# Antibody Fv design against a Hyphomicrobiales cupin

An arginine on a β-strand marks the binding site on this cupin domain-containing protein from Hyphomicrobiales. Around it lie a glutamate, a lysine, aromatic side chains and a short threonine-proline loop.

Target sequence: MEVGVWECTPGRFKAARETNSEICHIVSGRVSLHNSDGTSRDVGPGEMLVLPIGWRREWTIHEKTRKLYILHFMG

Starting Fv: VH: QVQLQQPGAELVMPGASVKLSCKASGYTSNNYYMHWVKQRPGEGLEWIGEIWVLDGDTNDNQKFKGKATLTVDKSSSTAYMQLSSLTSEDSAVYYCARRFYDEKTGSKVDYWGQGTSVTVSS VL: DIQMTQSPSSLSASLGGKVTITCKASQDVYKFLAWYQHKPGKGPRLLIHYSSTLEPGIPSRFSGSGSGRDYSFSISNLEPVDIATYYCLQIYRGATFGAGTKLELK

Computed backbone of the complex, before any changes:
Amino acid sequence: MEVGVWECTPGRFKAARETNSEICHIVSGRVSLHNSDGTSRDVGPGEMLVLPIGWRREWTIHEKTRKLYILHFMG
Amino acid sequence: QVQLQQPGAELVMPGASVKLSCKASGYTSNNYYMHWVKQRPGEGLEWIGEIWVLDGDTNDNQKFKGKATLTVDKSSSTAYMQLSSLTSEDSAVYYCARRFYDEKTGSKVDYWGQGTSVTVSS
Amino acid sequence: DIQMTQSPSSLSASLGGKVTITCKASQDVYKFLAWYQHKPGKGPRLLIHYSSTLEPGIPSRFSGSGSGRDYSFSISNLEPVDIATYYCLQIYRGATFGAGTKLELK
């Protein structure tokens, strides 16, 4: 299990949880998570995300974003 | 160090198909998008589509649906675009280009191939 | 679909002068807009990304600005090597090029 803080600049990228899961808390900034069906969810400060194993989504980072995260590894 | 290698030219017959390649080298991650771009002589740049190299998901310009099919062979670091049912309208230079996200510098389409010149003979 | 309207389609300018090119998006692209220089026989060259961030190795006489739907690109102290066609590119949703601006010297 790892706990950390990630800070990132605005951009667009795809991410996947292939062998681990993540719970994260958005400390500052604003992001959108894009679903394959074209819908999206905006997430901002104070909100929590649960990213289970097999999760795949494109992120849009709208402003400099900081998140506190917990990674849980299989095994 | 990042390089995108494309063949220089392809001469093809009307009605045929051609599969263009774009071989990437000089990097250690498959977490990026490969874009494909068309330019006819005397015309501007036109986006064809993008493919996420890691899993092959595509996002295509509807104008090219049925014309262009994007694929990737992750083991050889090669992206492909197949153009079908070729006509003179398909005679153009076709570029591949990498879009990469860096947490400090953001997203940019920063490395481009030199382009493949496709000529559809009459 | 996001459309990009680039103006003007061509420019004629003097050495040492300044030119400005604009792009307007059909919807907010959240500064995910880049500017490219394209010369015959070569691949496009990235000059500016994220509206205003100058790429390494690009002279400071190139600049960009804008947000929302409205973006500008300028070249000051024009040099003969700046003769090219310039394009904006949005990468917020898919990608869309502007139609291009051909720059010529007087």

All structures here are computed, so every effect on binding is a prediction rather than a measurement. Numbering runs sequentially along each chain, not by an antibody scheme. Binder residues are labelled heavy or light, and all others belong to the target.

At the start, the target arginine, R12, forms a salt bridge with heavy E50 and lies close to heavy R99. CDR-H3 runs along target W6 to F13, CDR-H2 meets K14 and R56, and light-chain aromatics cover P10, T60 and H62.

## CDR-L3 and CDR-H3 around R12 and T9

Round 1. Versus the running best, here the starting Fv, the light R93->G variant is probably an equally good binder. The CDR-L3 arginine only grazes target H34, and the glycine only grazes R12. Target R12 loses its salt bridge with heavy E50 and its hydrogen bond from the light I91 backbone, at no apparent cost. The mutation is not kept.

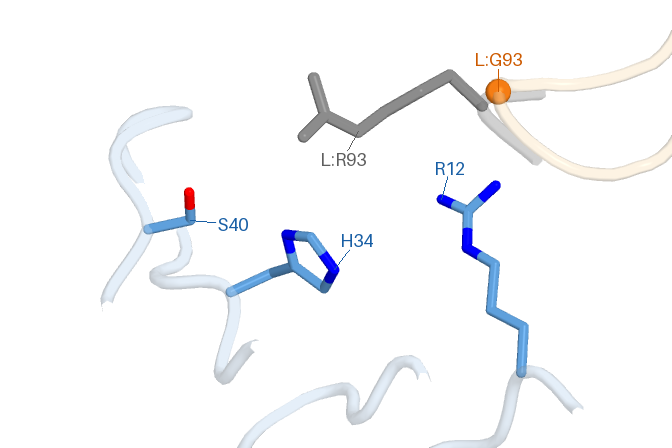
Light R93->G near target R12, H34 and S40, with the old side chain gray, the new one orange and target residues blue. Dashes in these pictures mark polar contacts in a single prediction; the text follows the consensus of the predictions, so the two can differ.

Round 2. Predicted annotation for heavy T105->P: strongly affinity-reducing. The CDR-H3 threonine hardly reaches target T9, yet the variant cannot be placed reliably on the target. Proline restricts the backbone and removes an amide hydrogen, so it may distort the loop. Threonine stays.

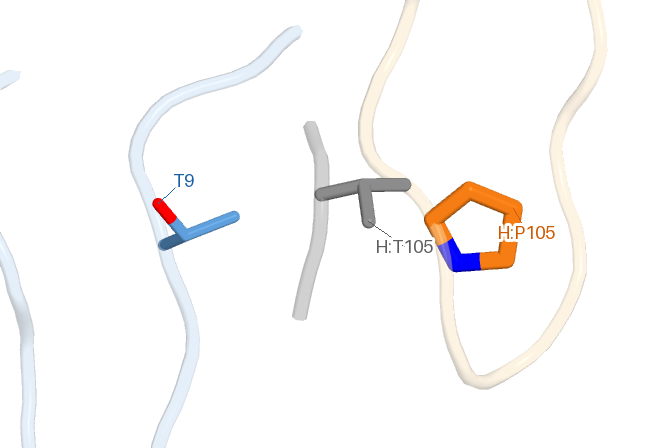
Heavy T105->P near target T9, with the variant laid onto the earlier design's pose.

Round 3. Heavy R99->E is predicted to be favorable for binding. The CDR-H3 arginine pairs with target E58 and hydrogen-bonds to the R12 backbone, but puts a positive charge beside R12. Glutamate gives up those bonds for a salt bridge with R12, and turning repulsion into attraction likely explains the gain. Heavy Y33 now rests against R12 and heavy W52 against F13, although heavy Y101 leaves W6 and heavy E50 sits near the like-charged E58. This variant becomes the running best.

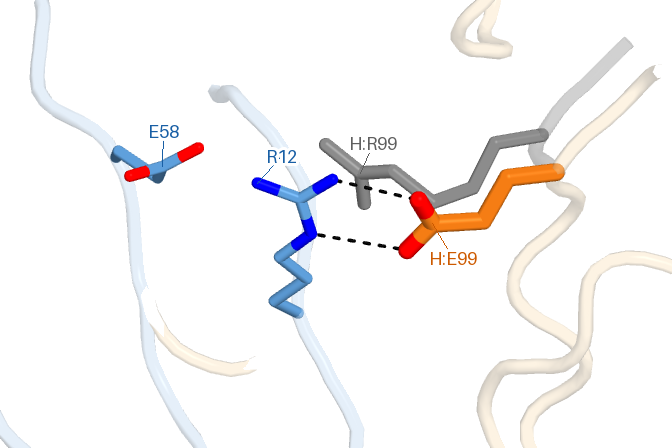
Heavy R99->E with target R12 and E58.

Round 4. Seemingly, with heavy Y33->I and heavy Y101->F together, modelled affinity is lower than that of the running best. In CDR-H1, heavy Y33 lies against target R12 and K14 and hydrogen-bonds to E58, whereas isoleucine only brushes R12. In CDR-H3, phenylalanine keeps the packing on G11 to F13 and adds C8, but lacks the hydroxyl to bond with the T9 backbone. Either mutation could be responsible, and neither is kept.

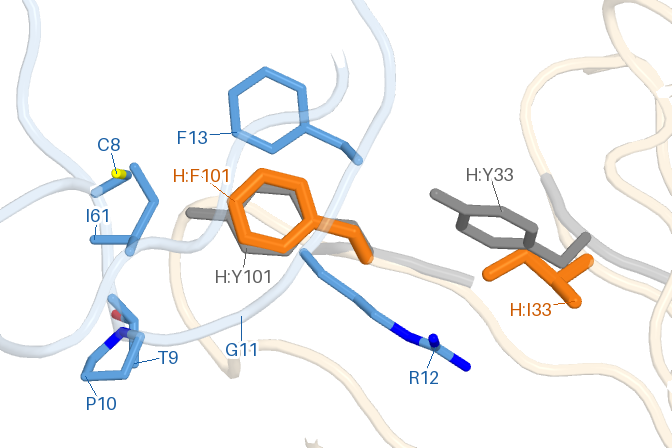
Heavy Y101->F and heavy Y33->I with target C8 to F13 and I61.

Round 5. Here heavy E99->V and light F32->K are examined together. Predicted binding is greatly diminished by them. Valine gives up the salt bridge with target R12. In CDR-L1, lysine replaces aromatic packing on P10, G11 and T60 with hydrogen bonds to T9. The Fv also adopts a different pose, so the loss cannot be assigned to one contact. Both are dropped.

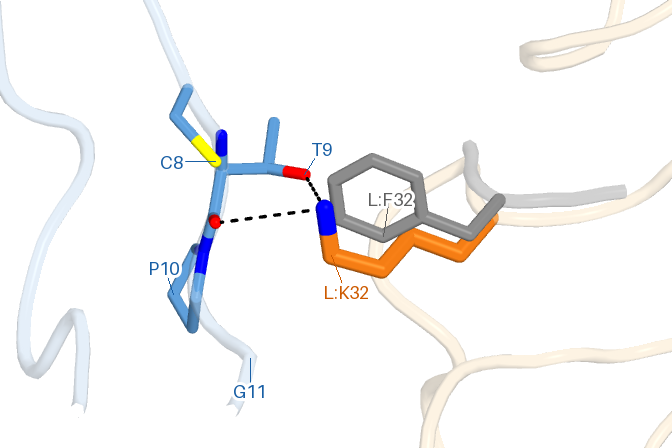
Light F32->K with target C8 to G11, the old binder laid onto the new pose.

Round 6. Heavy F100->D is binding-neutral in the prediction. Neither side chain makes lasting contact with the target, which may be why this CDR-H3 position accepts such different chemistry. The running best is unchanged.

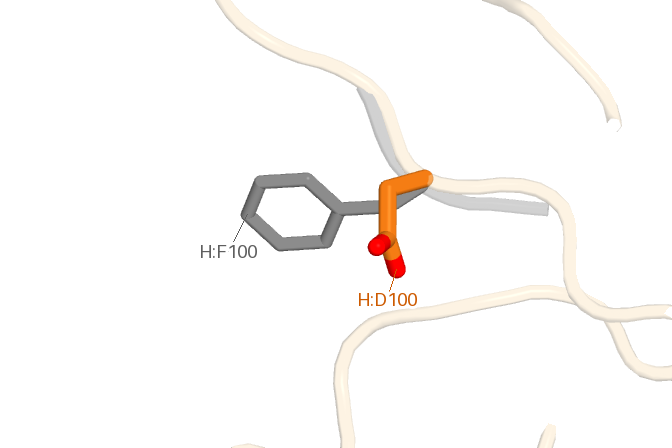
Heavy F100->D, with no target residue near enough to draw.

## The light chain along H62, R12 and P10

Round 7. Versus the running best, the light Y30->N variant is predicted to be the weaker binder. The CDR-L1 tyrosine leans on target H62, while the shorter asparagine scarcely reaches R30 or H62. Losing that packing with nothing in return is the likely cost, and the mutation is set aside.

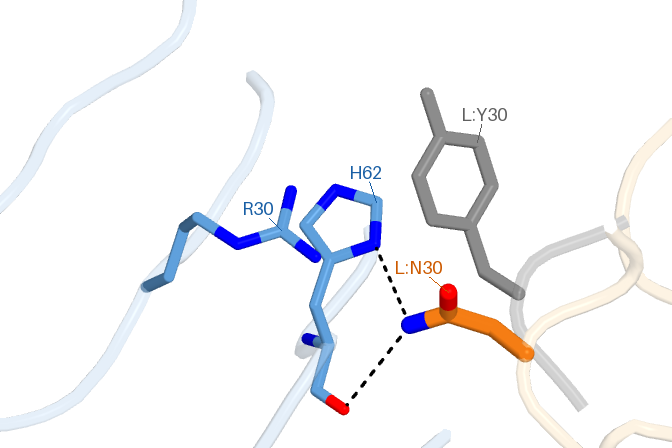
Light Y30->N with target R30 and H62.

Round 8. Computed annotation for light I91->M: affinity-neutral. This CDR-L3 position loses its backbone hydrogen bond to target R12, while heavy D55 gains a salt bridge with K14. The two changes may offset each other. Isoleucine stays.

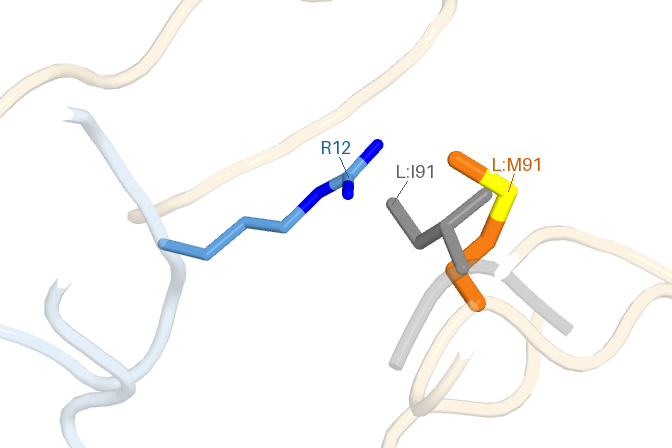
Light I91->M beside target R12.

Round 9. Light F32->Y with light Y50->S is predicted to be highly unfavorable for binding. Light Y32 retains the packing on target P10, G11 and T60 and adds hydrogen bonds to the G11 and I61 backbones. In CDR-L2, serine loses the old tyrosine's contact with P10 and its bond to the H62 backbone. These contacts do not readily explain so large a drop or single out either mutation. Neither is kept.

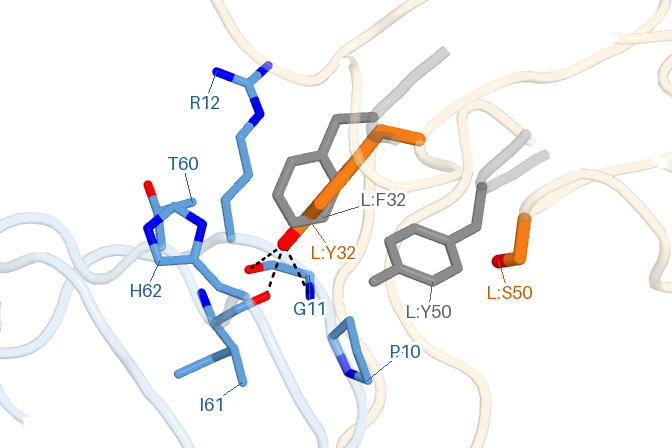
Light F32->Y and light Y50->S with target P10 to R12 and T60 to H62.

## Both chains around E58 and the R12 strand

Round 10. Seemingly, with heavy E50->R and light Y50->L together, computed affinity is higher than that of the running best. In CDR-H2, the glutamate pairs with target R12 but sits near E58. Arginine does the reverse, pairing with E58 while sitting near R12. Since heavy E99 already serves R12, each target charge now has a partner, a plausible source of the gain.

The leucine only skims T9 and P10, giving up the tyrosine's packing and its bond to the H62 backbone. Elsewhere, heavy D55 pairs with K14 and the light G94 backbone bonds to R12, while light Y30 stops packing against H62. Neither mutation is tested alone, and both enter the running best.

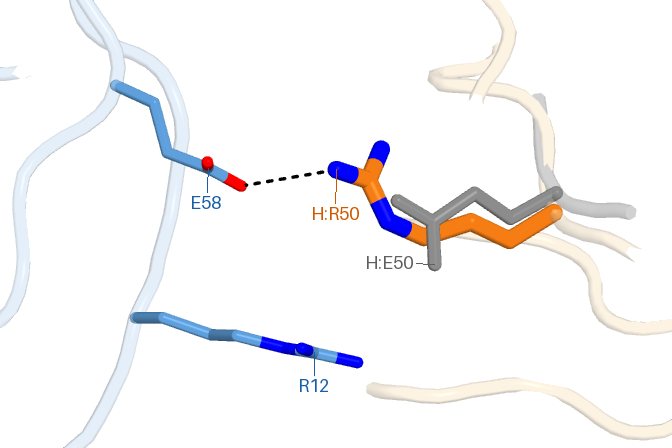
Heavy E50->R with target R12 and E58.

Round 11. Heavy Y101->S with light R93->T is a large predicted loss for binding. The tyrosine covers target W6, G11 and F13 and bonds to the T9 backbone. Serine keeps only the F13 packing and bonds to the R12 backbone instead. The salt bridge from heavy D55 to K14 also goes, as does the contact of heavy W52 with F13. Light position 93 is marginal with either side chain, so the missing ring is the likelier cause, though it is not isolated. Both are dropped.

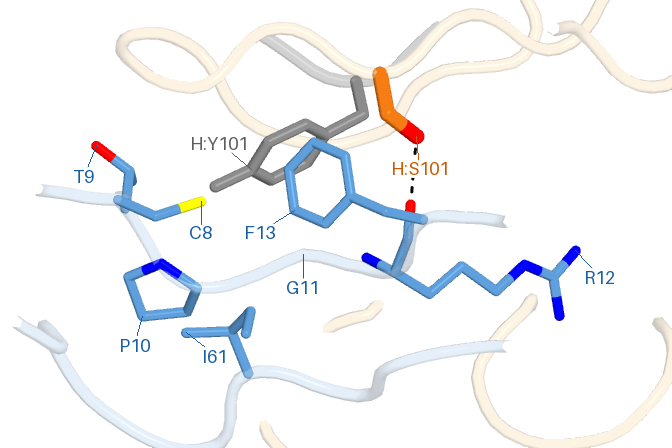
Heavy Y101->S with target C8 to F13 and I61.

## CDR-L3 and CDR-L1 at H62

Round 12. Light Y92->F is expected to be binding-neutral. Either ring lies against target T60 and H62, suggesting that the hydroxyl adds little in this design. Tyrosine stays.

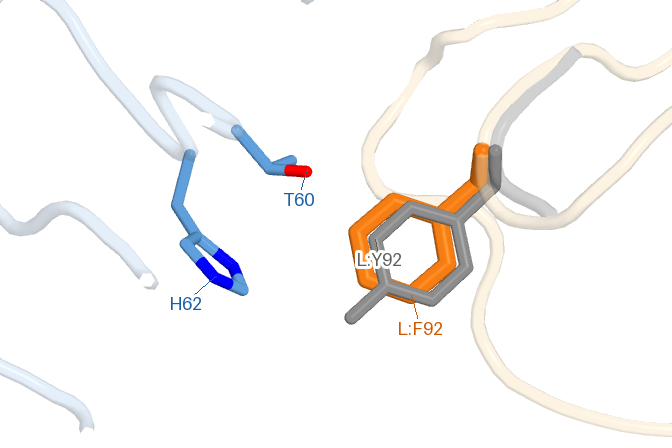
Light Y92->F with target T60 and H62.

Round 13. Versus the current running best, the light Y30->N variant is predicted to be the stronger binder. Unlike in round 7, the tyrosine now hardly meets target H62, so there is little packing to lose, and asparagine hydrogen-bonds to the H62 backbone. Light Y92 also gains a hydrogen bond to H62 while leaving T60. The round 10 mutations appear to have changed what suits this position. Light N30 joins the running best.

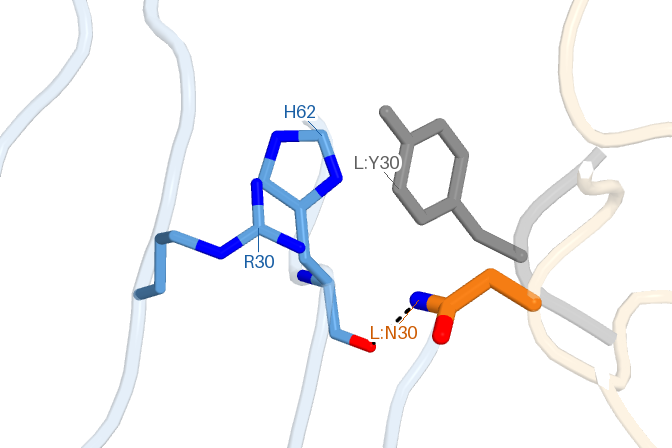
Light Y30->N beside target R30 and H62.

## The CDR3 loops along W6 to F13

Round 14. Predicted annotation for heavy Y101->V: strongly affinity-reducing. Valine still touches target F13 but loses the G11 packing and the bond to the T9 backbone. Heavy E99 and light G94 each lose a contact with R12, and light F32 leaves T60. A short, branched side chain seems unable to span this stretch, and tyrosine stays.

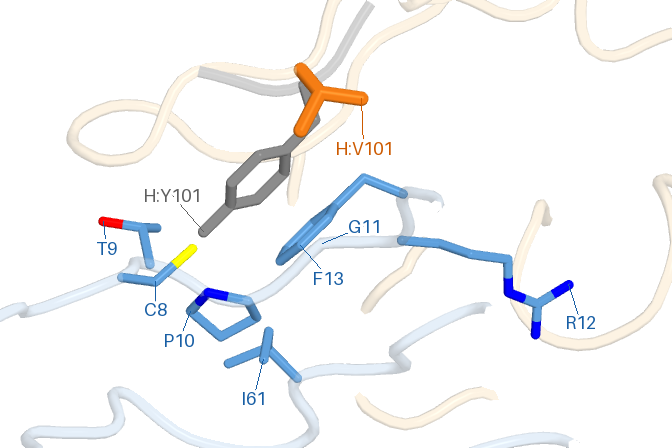
Heavy Y101->V with target C8 to F13 and I61.

Round 15. Heavy K104->D is modelled as neutral for binding. This CDR-H3 residue bonds to target T9 through its own backbone, and the bond survives the charge reversal. The mutation is not kept.

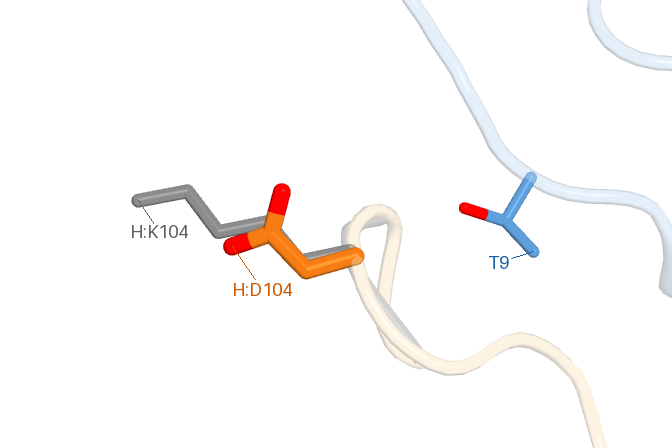
Heavy K104->D beside target T9.

Round 16. Seemingly, the light G94->V variant's predicted affinity is about the same as that of the running best. Its backbone still bonds to target R12, against which light I91 gains packing and heavy Y33 loses it. Glycine stays.

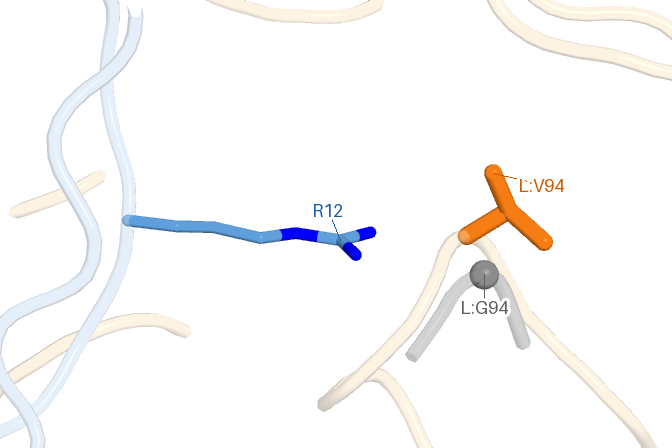
Light G94->V beside target R12.

Round 17. Here light R93->H is examined. Computed binding is essentially unaffected by it. Arginine only brushes target R12 and histidine makes no persistent contact, consistent with the tolerance seen in round 1. The running best is unchanged.

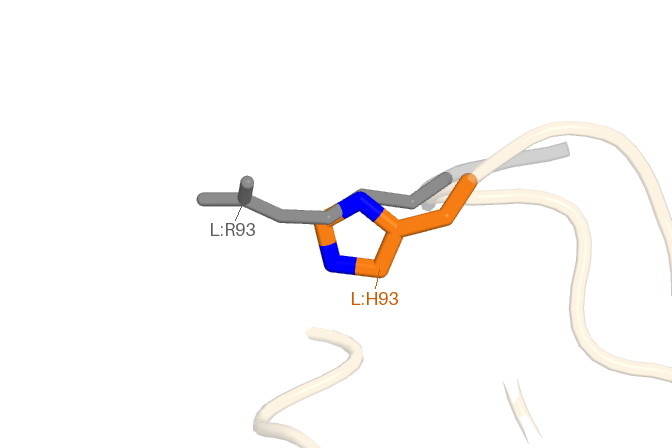
Light R93->H, with no target residue near enough to draw.

Round 18. Heavy Y101->R is a large predicted loss for binding. Arginine reaches target C8, G11 and F13 and hydrogen-bonds to T9, but the tyrosine's bond to the T9 backbone is gone. Although the heavy D102 backbone gains a bond to T9, heavy E103 loses its hold on W6 and C8. Length apparently cannot replace a flat ring tipped with a hydroxyl, and the mutation is dropped.

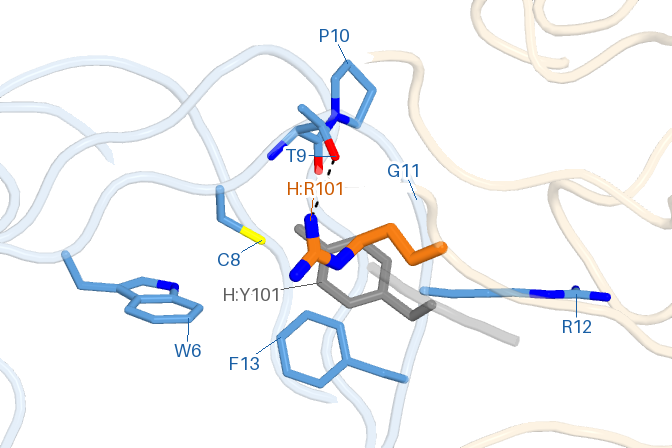
Heavy Y101->R with target W6 and C8 to F13.

## The whole interface

The best design carries heavy R99->E, heavy E50->R, light Y50->L and light Y30->N. It is predicted to bind far better than the starting Fv, and its interface is modelled with confidence.

Final Fv: VH: QVQLQQPGAELVMPGASVKLSCKASGYTSNNYYMHWVKQRPGEGLEWIGRIWVLDGDTNDNQKFKGKATLTVDKSSSTAYMQLSSLTSEDSAVYYCAREFYDEKTGSKVDYWGQGTSVTVSS VL: DIQMTQSPSSLSASLGGKVTITCKASQDVNKFLAWYQHKPGKGPRLLIHLSSTLEPGIPSRFSGSGSGRDYSFSISNLEPVDIATYYCLQIYRGATFGAGTKLELK

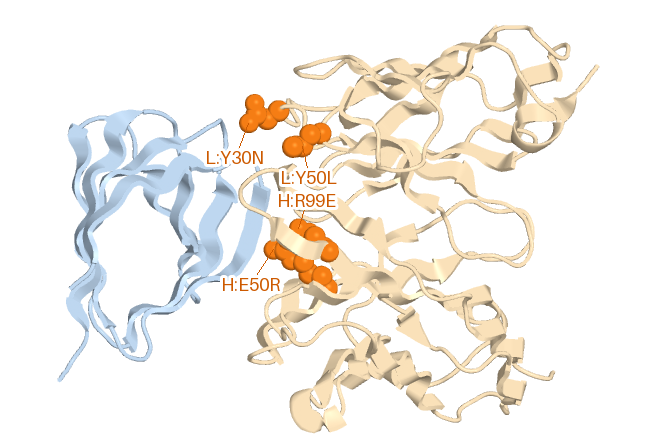
The final complex, with the target pale blue, the binder pale orange and side chains that differ from the start as orange spheres.

The predictions favor a separate partner for each central charge: an acid at heavy 99 for target R12 and, on the evidence of a paired mutation, a base at heavy 50 for E58. They also favor tyrosine at heavy 101, lying across G11 and F13 and bonding to the T9 backbone. Asparagine at light 30 suits the H62 backbone, but helps only in the design carrying heavy R50 and light L50.

Aromatics at heavy 33, heavy 52, light 32 and light 92 supply packing, heavy D55 and heavy D57 meet the basic patch of K14 and R56, and heavy E103 holds W6. These roles rest mainly on modelled contacts. Heavy 100, heavy 104, light 91, light 93 and light 94 accept the single mutations tried without gain.

The predictions argue against proline at heavy 105, a small or basic residue at heavy 101, and leaving target R12 without an acidic partner at heavy 99.